Interviewer: The target is the molybdopterin synthase sulfur carrier subunit from Pleocyemata.

Its sequence is: MTEREVSVTVLFFAGARDLAGVERATVTLTASTTPEQLLTEVVRSFGEITNIRDSLIISLNQEYCEPGQGLELSNGDEIAIIPPISGGNIHQ

The starting minibinder is: SNSDALFAYVFSKIAIAITFAALKGKIDEKEYFEKWAKIMSETKDPDGRIKKVKELLEEVKAAAAQ

Computed backbone of the complex, before any changes:
């Protein structure tokens, strides 16, 4: 059974941007997904983010994605990858 | 520790709000992350932290609406 894929914009903020090496990228992702699976697919393309993946906040079109939430992505969706704040350590 | 899930939810909401308000040019990102960090360093009880961070979130939302 072939999984449907979509093309989305992934925005990398703060330390995630520094690790990814870009502020944004077009990424092909599985359309029926969860935040955890989505992040696994993003990390395959941006492996340097692996070290902070457990701390990342994920938004879909500027809305918080709860852990385990079922997501239906569409072409042109916007995924933001946002590291949480830690005092004085945001730069690494 | 069982309040950690509520804390993570509130933190995620304000981080997203600051990030996008700053991207739209409505606030200074560094200023608002420093306000949040100051709350965390000066307020040690979990309920007080939640209250103050929610107040900061409303400030961000108001600025973003301009």
């Amino acid at each position: 059974m072939t999984e449907r894929e979509v093309s989305v914009t992934v925005l990398f903020f703060a330390g995630a941007r520094d690790l990814a090496g870009v502020e944004r990228a077009t990424v092909t992702l599985t359309a029926s997904t969860t935040p955890e699976q989505l992040l696994t697919e993003v990390v395959r393309s941006f492996g340097e983010i692996t070290n902070i993946r457990d701390s990342l906040i994920i938004s879909l079109n500027q809305e918080y994605c709860e852990p385990g939430q079922g997501l239906e992505l569409s072409n042109g969706d916007e995924i933001a990858i946002i590291p949480p704040i830690s005092g004085g350590n945001i730069h690494q | 520790s069982n309040s950690d899930a509520l804390f993570a939810y509130v933190f995620s909401k304000i981080a997203i709000a600051i990030t996008f308000a700053a991207l739209k040019g409505k606030i200074d990102e560094k200023e608002y992350f420093e306000k949040w960090a100051k709350i965390m360093s000066e307020t040690k009880d979990p309920d007080g932290r939640i209250k103050k961070v929610k107040e900061l979130l409303e400030e961000v939302k108001a600025a973003a609406a301009q």

Designer: All structures and binding effects here are computed, and none is measured.

Interviewer: What does I16M+F20Q do to the binder?

Designer: Predicted affinity falls. In the starting design, these helix 1 residues cover adjoining parts of the target: I16 touches I57, S59, Q62, Y64 and I82, while F20 touches F13, Q62 and A80. The mutant has no reliable placement. Losing shaped, nonpolar surface may be responsible, but the pair cannot apportion blame.

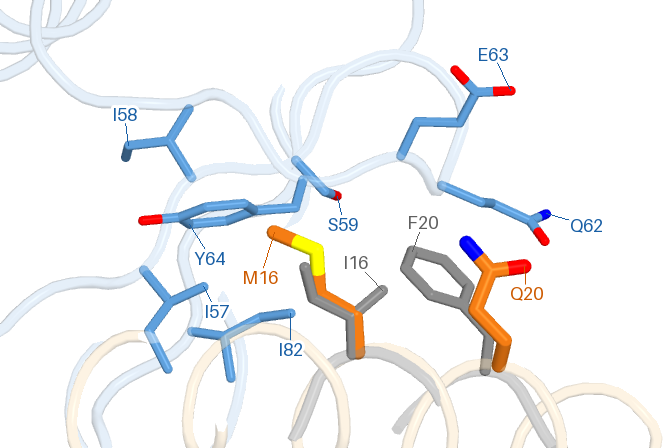
I16M+F20Q overlaid on the earlier pose near target I57, Q62, Y64 and I82, with old side chains gray, new ones orange and target residues blue. Only one of the repeated predictions is pictured each time, with dashes for its possible hydrogen bonds; a bond that most other predictions lack is treated as absent in the text.

Interviewer: How about S12W, also in helix 1?

Designer: It is disfavored by the calculation, so the starting design remains the incumbent. The small serine sits against the target's I57 and Y64. With tryptophan the binding mode becomes uncertain, which suggests too little room for an indole ring.

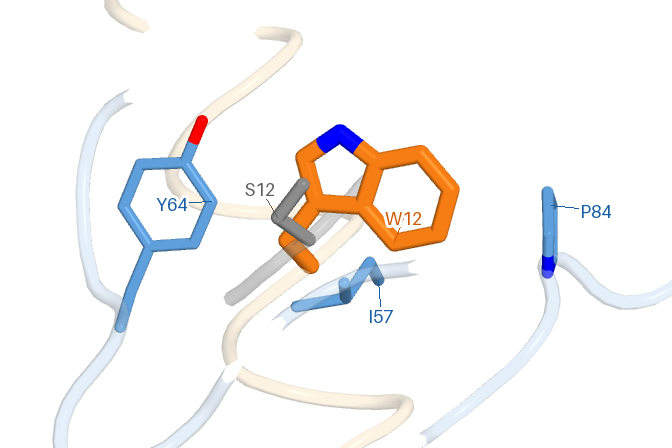
S12W beside target I57, Y64 and P84.

Interviewer: What happens with A15F?

Designer: The modelled interface deteriorates. A15, on helix 1, only grazes the target's I57 and I82, but light contact need not mean spare space. The mutant finds no convincing fit, perhaps because the ring holds the helix away.

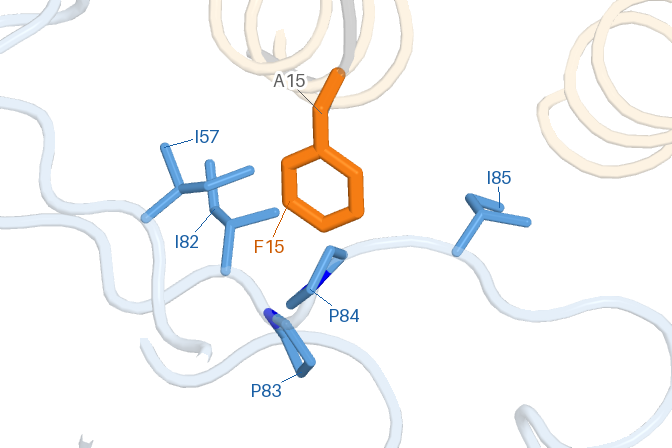
A15F overlaid on the earlier pose near target I57, I82 and I85.

Interviewer: And going smaller, with A15G?

Designer: That is predicted to be deleterious too, and the complex is again poorly defined. Glycine removes the methyl group and tends to destabilize helices. Taken together, the two mutants suggest that this position needs a small residue that supports the helix.

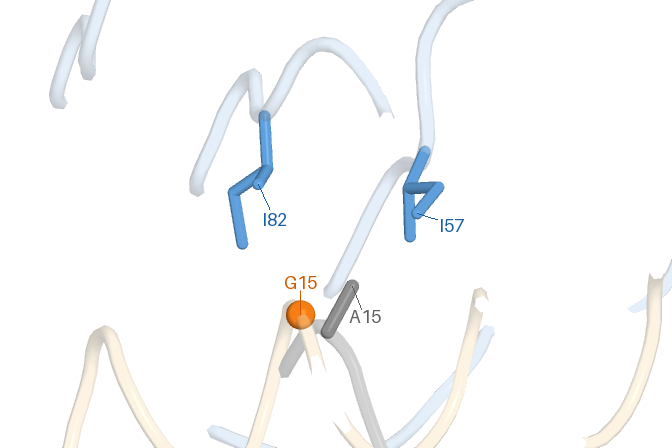
A15G beside target I57 and I82.

Interviewer: What does F20R give?

Designer: It is predicted to bind more weakly. The ring that lies against the target's F13, Q62 and A80 becomes a flexible, charged chain, and no dependable arrangement emerges. I infer that this largely nonpolar patch poorly repays the cost of taking a charge out of water.

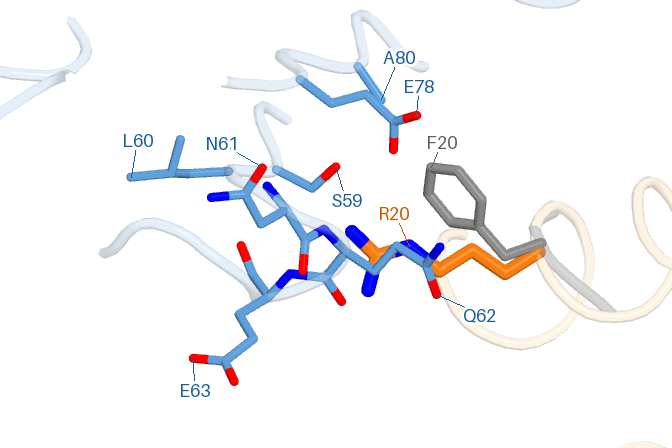
F20R overlaid on the earlier pose near target Q62, E78 and A80.

Interviewer: How does I16Q fare?

Designer: Predicted affinity drops. Isoleucine nestles among the target's I57, Y64 and I82, where a glutamine amide would probably lack hydrogen-bond partners. That is an inference, since the mutant's own contacts are uncertain.

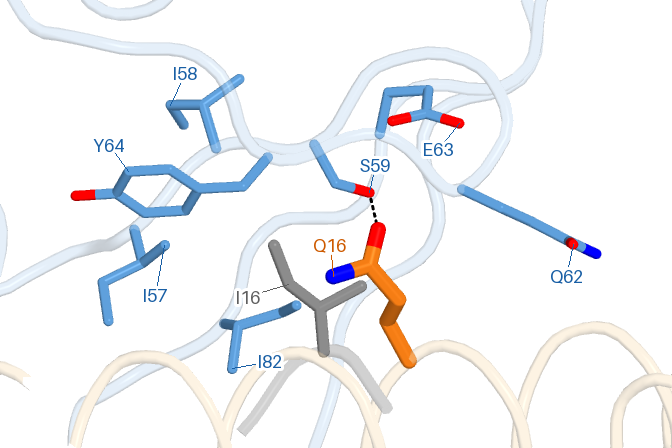
I16Q among target I57, S59, Y64 and I82.

Interviewer: Moving to helix 2, what about F33K?

Designer: The modelled interface improves greatly, and this becomes the incumbent. Phenylalanine rests on the target's I85, whereas lysine only brushes it. Elsewhere, binder A15 gains contact with I85 and binder K24 hydrogen-bonds to target Q62, while binder I16 loses target I82. Lysine makes no salt bridge to the target, so the benefit may come from letting the binder settle differently.

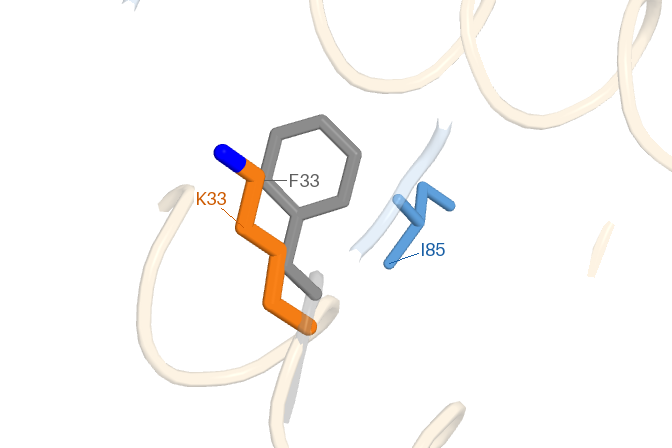
F33K beside target I85.

Interviewer: With K33 in place, what does W36Y do?

Designer: Predicted affinity falls sharply. In this incumbent, W36 on helix 2 lies against the target's I85 and G88 and hydrogen-bonds to the backbone of its S86. The tyrosine mutant cannot be placed with confidence. Its smaller ring and differently positioned donor may fail to reproduce those contacts in this background.

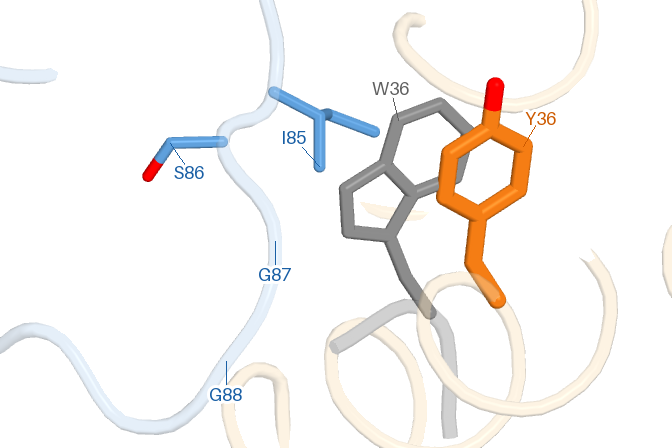
W36Y beside target I85, S86, G87 and G88.

Interviewer: What about I16Y?

Designer: The calculation strongly disfavors it. I16 now contacts the target's I57, S59 and Y64, and tyrosine leaves the docking unresolved. Alongside glutamine, this suggests a site suited to a compact hydrocarbon side chain.

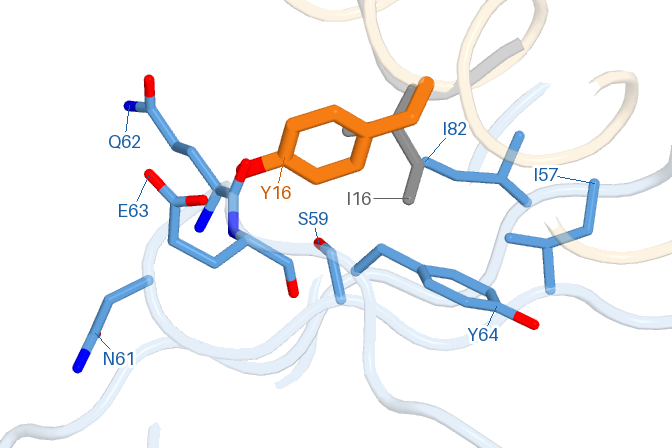
I16Y overlaid on the earlier pose near target I57, S59, Y64 and I82.

Interviewer: How does F11S+R49K compare?

Designer: It is predicted to bind more tightly, and both changes carry forward. F11 on helix 1 only skims the target's G88, and serine makes no lasting contact. At position 49 on helix 3, neither arginine nor lysine steadily engages the target. The contacts do not explain the gain, and neither change can take sole credit.

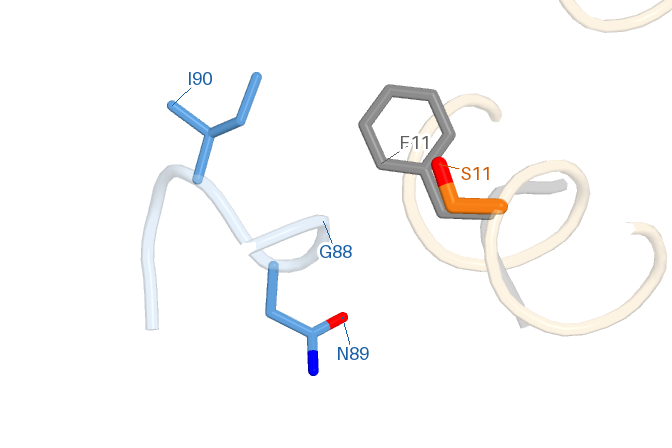
F11S near target G88, N89 and I90.

Interviewer: And K13E+K33M?

Designer: The modelled interface deteriorates badly. Position 13 on helix 1 still touches the target's Y64, and position 33 still touches its I85, but binder A15 loses I85. The charge reversal, the return of a nonpolar residue at 33, or both could be responsible.

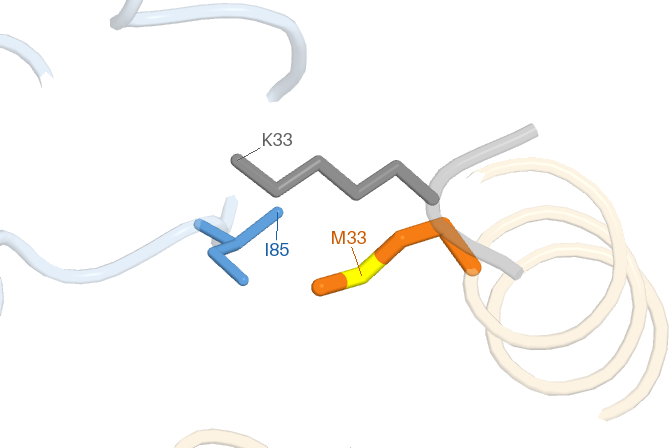
K33M beside target I85.

Interviewer: What does F20L do?

Designer: It is predicted to be strongly deleterious. F20 spans the target's F13, Q62 and A80, while leucine yields no trustworthy complex. Being hydrophobic is apparently insufficient here, and the reach and flat face of the ring probably matter.

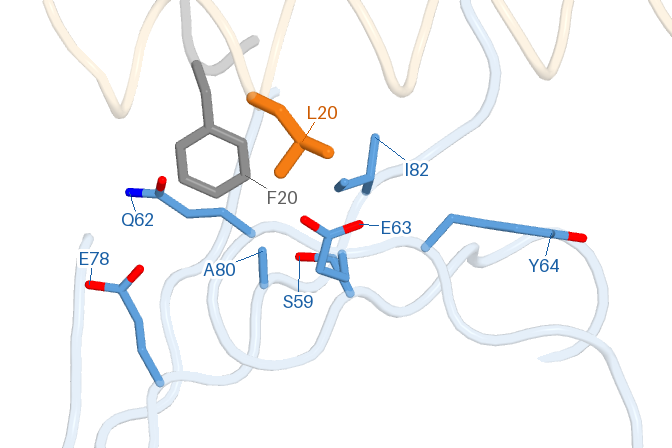
F20L near target Q62, E78, A80 and I82.

Interviewer: What does W36Y give in the current incumbent?

Designer: Predicted affinity rises, and the change is kept. Here tryptophan's only contact is the target's I85, which tyrosine preserves. Binder M40 gains contact with target N89, binder P46 meets target I90, and binder K49 hydrogen-bonds to the N89 backbone.

The two W36Y mutants differ only by F11S+R49K, so that pair reverses the predicted effect. Possibly tryptophan is easier to replace once it no longer bonds to the target's S86.

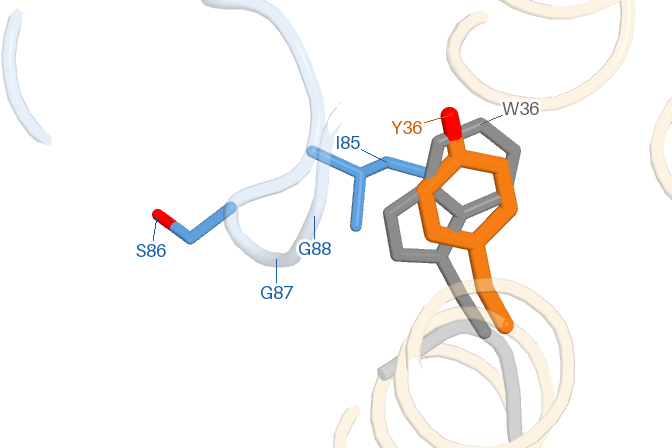
W36Y alongside the target loop from I85 to G88.

Interviewer: What about K33L?

Designer: This mutant is predicted to bind more weakly. Lysine rests against the target's I85 in this incumbent, as does leucine. However, binder M40 loses target N89, and binder K49 loses a hydrogen bond to the backbone of target I90. With phenylalanine also behind lysine, I suspect that a nonpolar residue here shifts how the target loop lies across the binder.

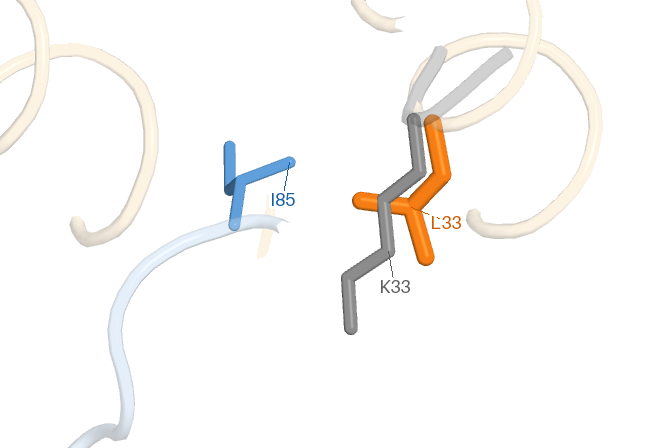
K33L beside target I85.

Interviewer: How does F20N+K44F turn out?

Designer: Predicted affinity falls steeply, with no well-defined complex. Asparagine removes the ring covering the target's F13, Q62 and A80, while K44, in a binder loop, has only glancing contact with target I90 and Q92. The other position 20 mutants make F20N the likelier cause, though K44F is not isolated.

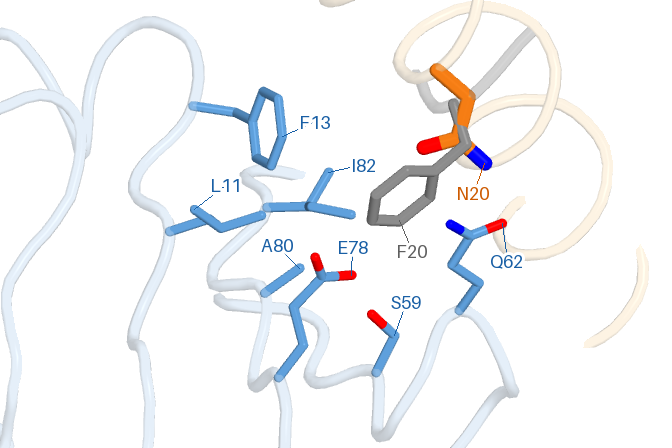
F20N overlaid on the earlier pose near target F13, Q62 and A80.

Interviewer: And K24Y+Y36L?

Designer: The pair is disfavored by the calculation. Tyrosine at 24, on helix 1, keeps the hydrogen bond to target Q62, and leucine at 36 still meets target I85. Binder Y9 gains target E66, but binder D4 loses its hydrogen bond to target H91, and binder F7 and M40 lose target I90 and G88, respectively. Those indirect losses may explain the result, whichever change causes them.

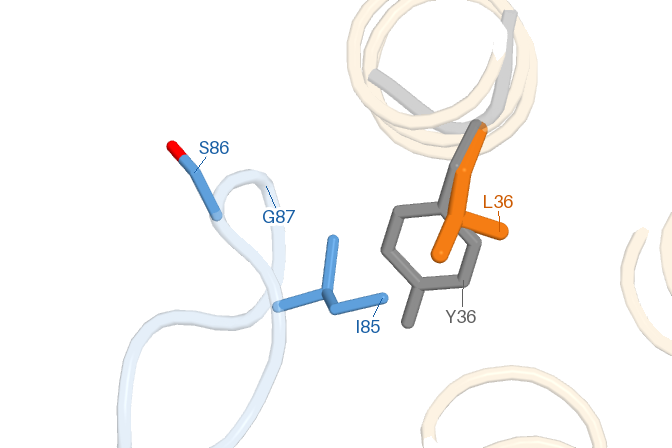
Y36L beside target I85, S86 and G87.

Interviewer: What is the effect of T19M?

Designer: It is predicted to be neutral, so the incumbent stays. Like threonine, methionine at this helix 1 position contacts the target's F13 and I82. Binder F20 also reaches target L11 and E78, without an evident benefit.

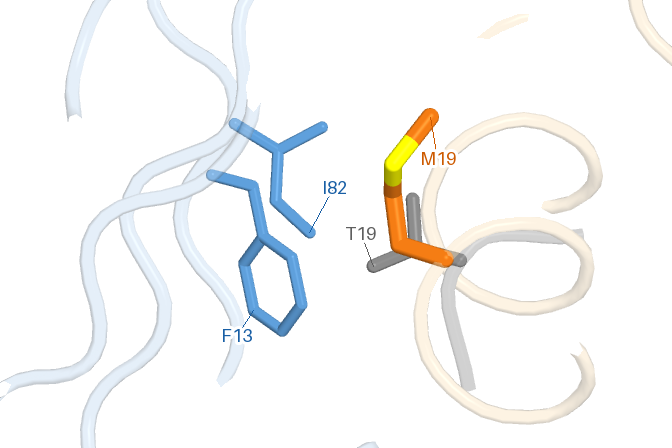
T19M beside target F13 and I82.

Interviewer: And T19I?

Designer: Predicted affinity is essentially unchanged, and threonine remains. Isoleucine keeps the same target partners, F13 and I82. Binder Y9 gains target E66, while binder K24 loses its bond to target Q62. Both replacements suggest that the threonine hydroxyl is dispensable and extra hydrocarbon adds little.

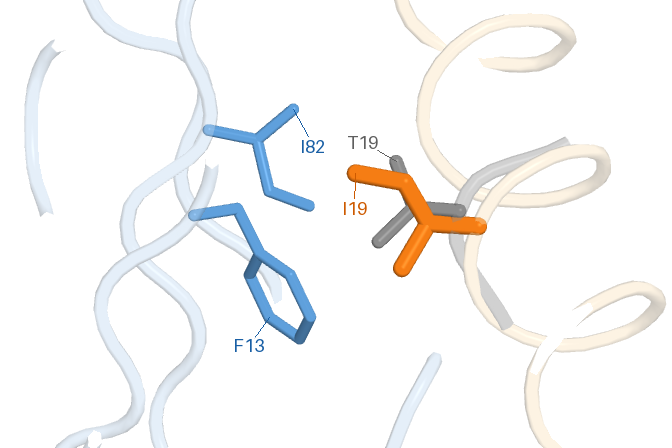
T19I beside target F13 and I82.

Interviewer: Which design ranks highest overall?

Designer: The one carrying F11S+F33K+W36Y+R49K, which has a confidently modelled interface and is predicted to bind far more tightly than the start.

Its sequence is: SNSDALFAYVSSKIAIAITFAALKGKIDEKEYKEKYAKIMSETKDPDGKIKKVKELLEEVKAAAAQ

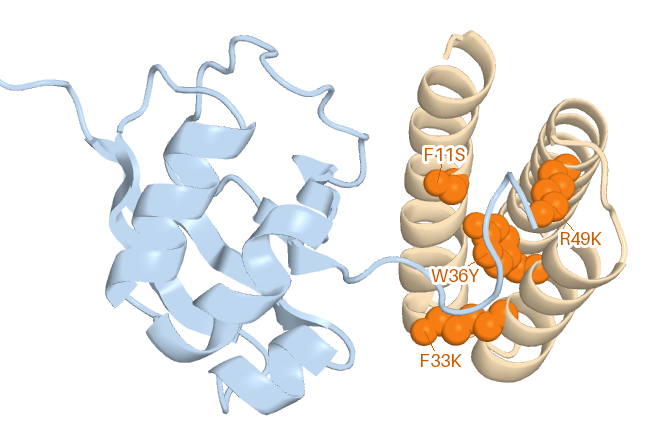
The whole final complex, with the target pale blue, the binder pale orange and side chains that differ from the start as orange spheres.

Interviewer: What does this target want from a binder?

Designer: The predictions favor a closely fitted helix 1 over the target's F13, I57, Y64, A80 and I82. That means small residues at binder positions 12 and 15, isoleucine at 16 and phenylalanine at 20. Position 19 accepts threonine, methionine or isoleucine. Binder Y9 and K13 also lean on target Y64, and binder K24 hydrogen-bonds to target Q62.

They also favor holding the target loop from I85 to Q92. Binder A15, K33 and Y36 meet I85, with tyrosine preferred only once F11S+R49K is present. Binder M40 lies along G87 to N89, binder F7, P46 and I50 gather around I90, and binder K49 and D4 hydrogen-bond to the loop's backbone and H91, respectively.

The calculations argue against bulky rings at 12 or 15, glycine at 15, polar or oversized residues at 16, losing the ring at 20, and nonpolar replacements for lysine at 33.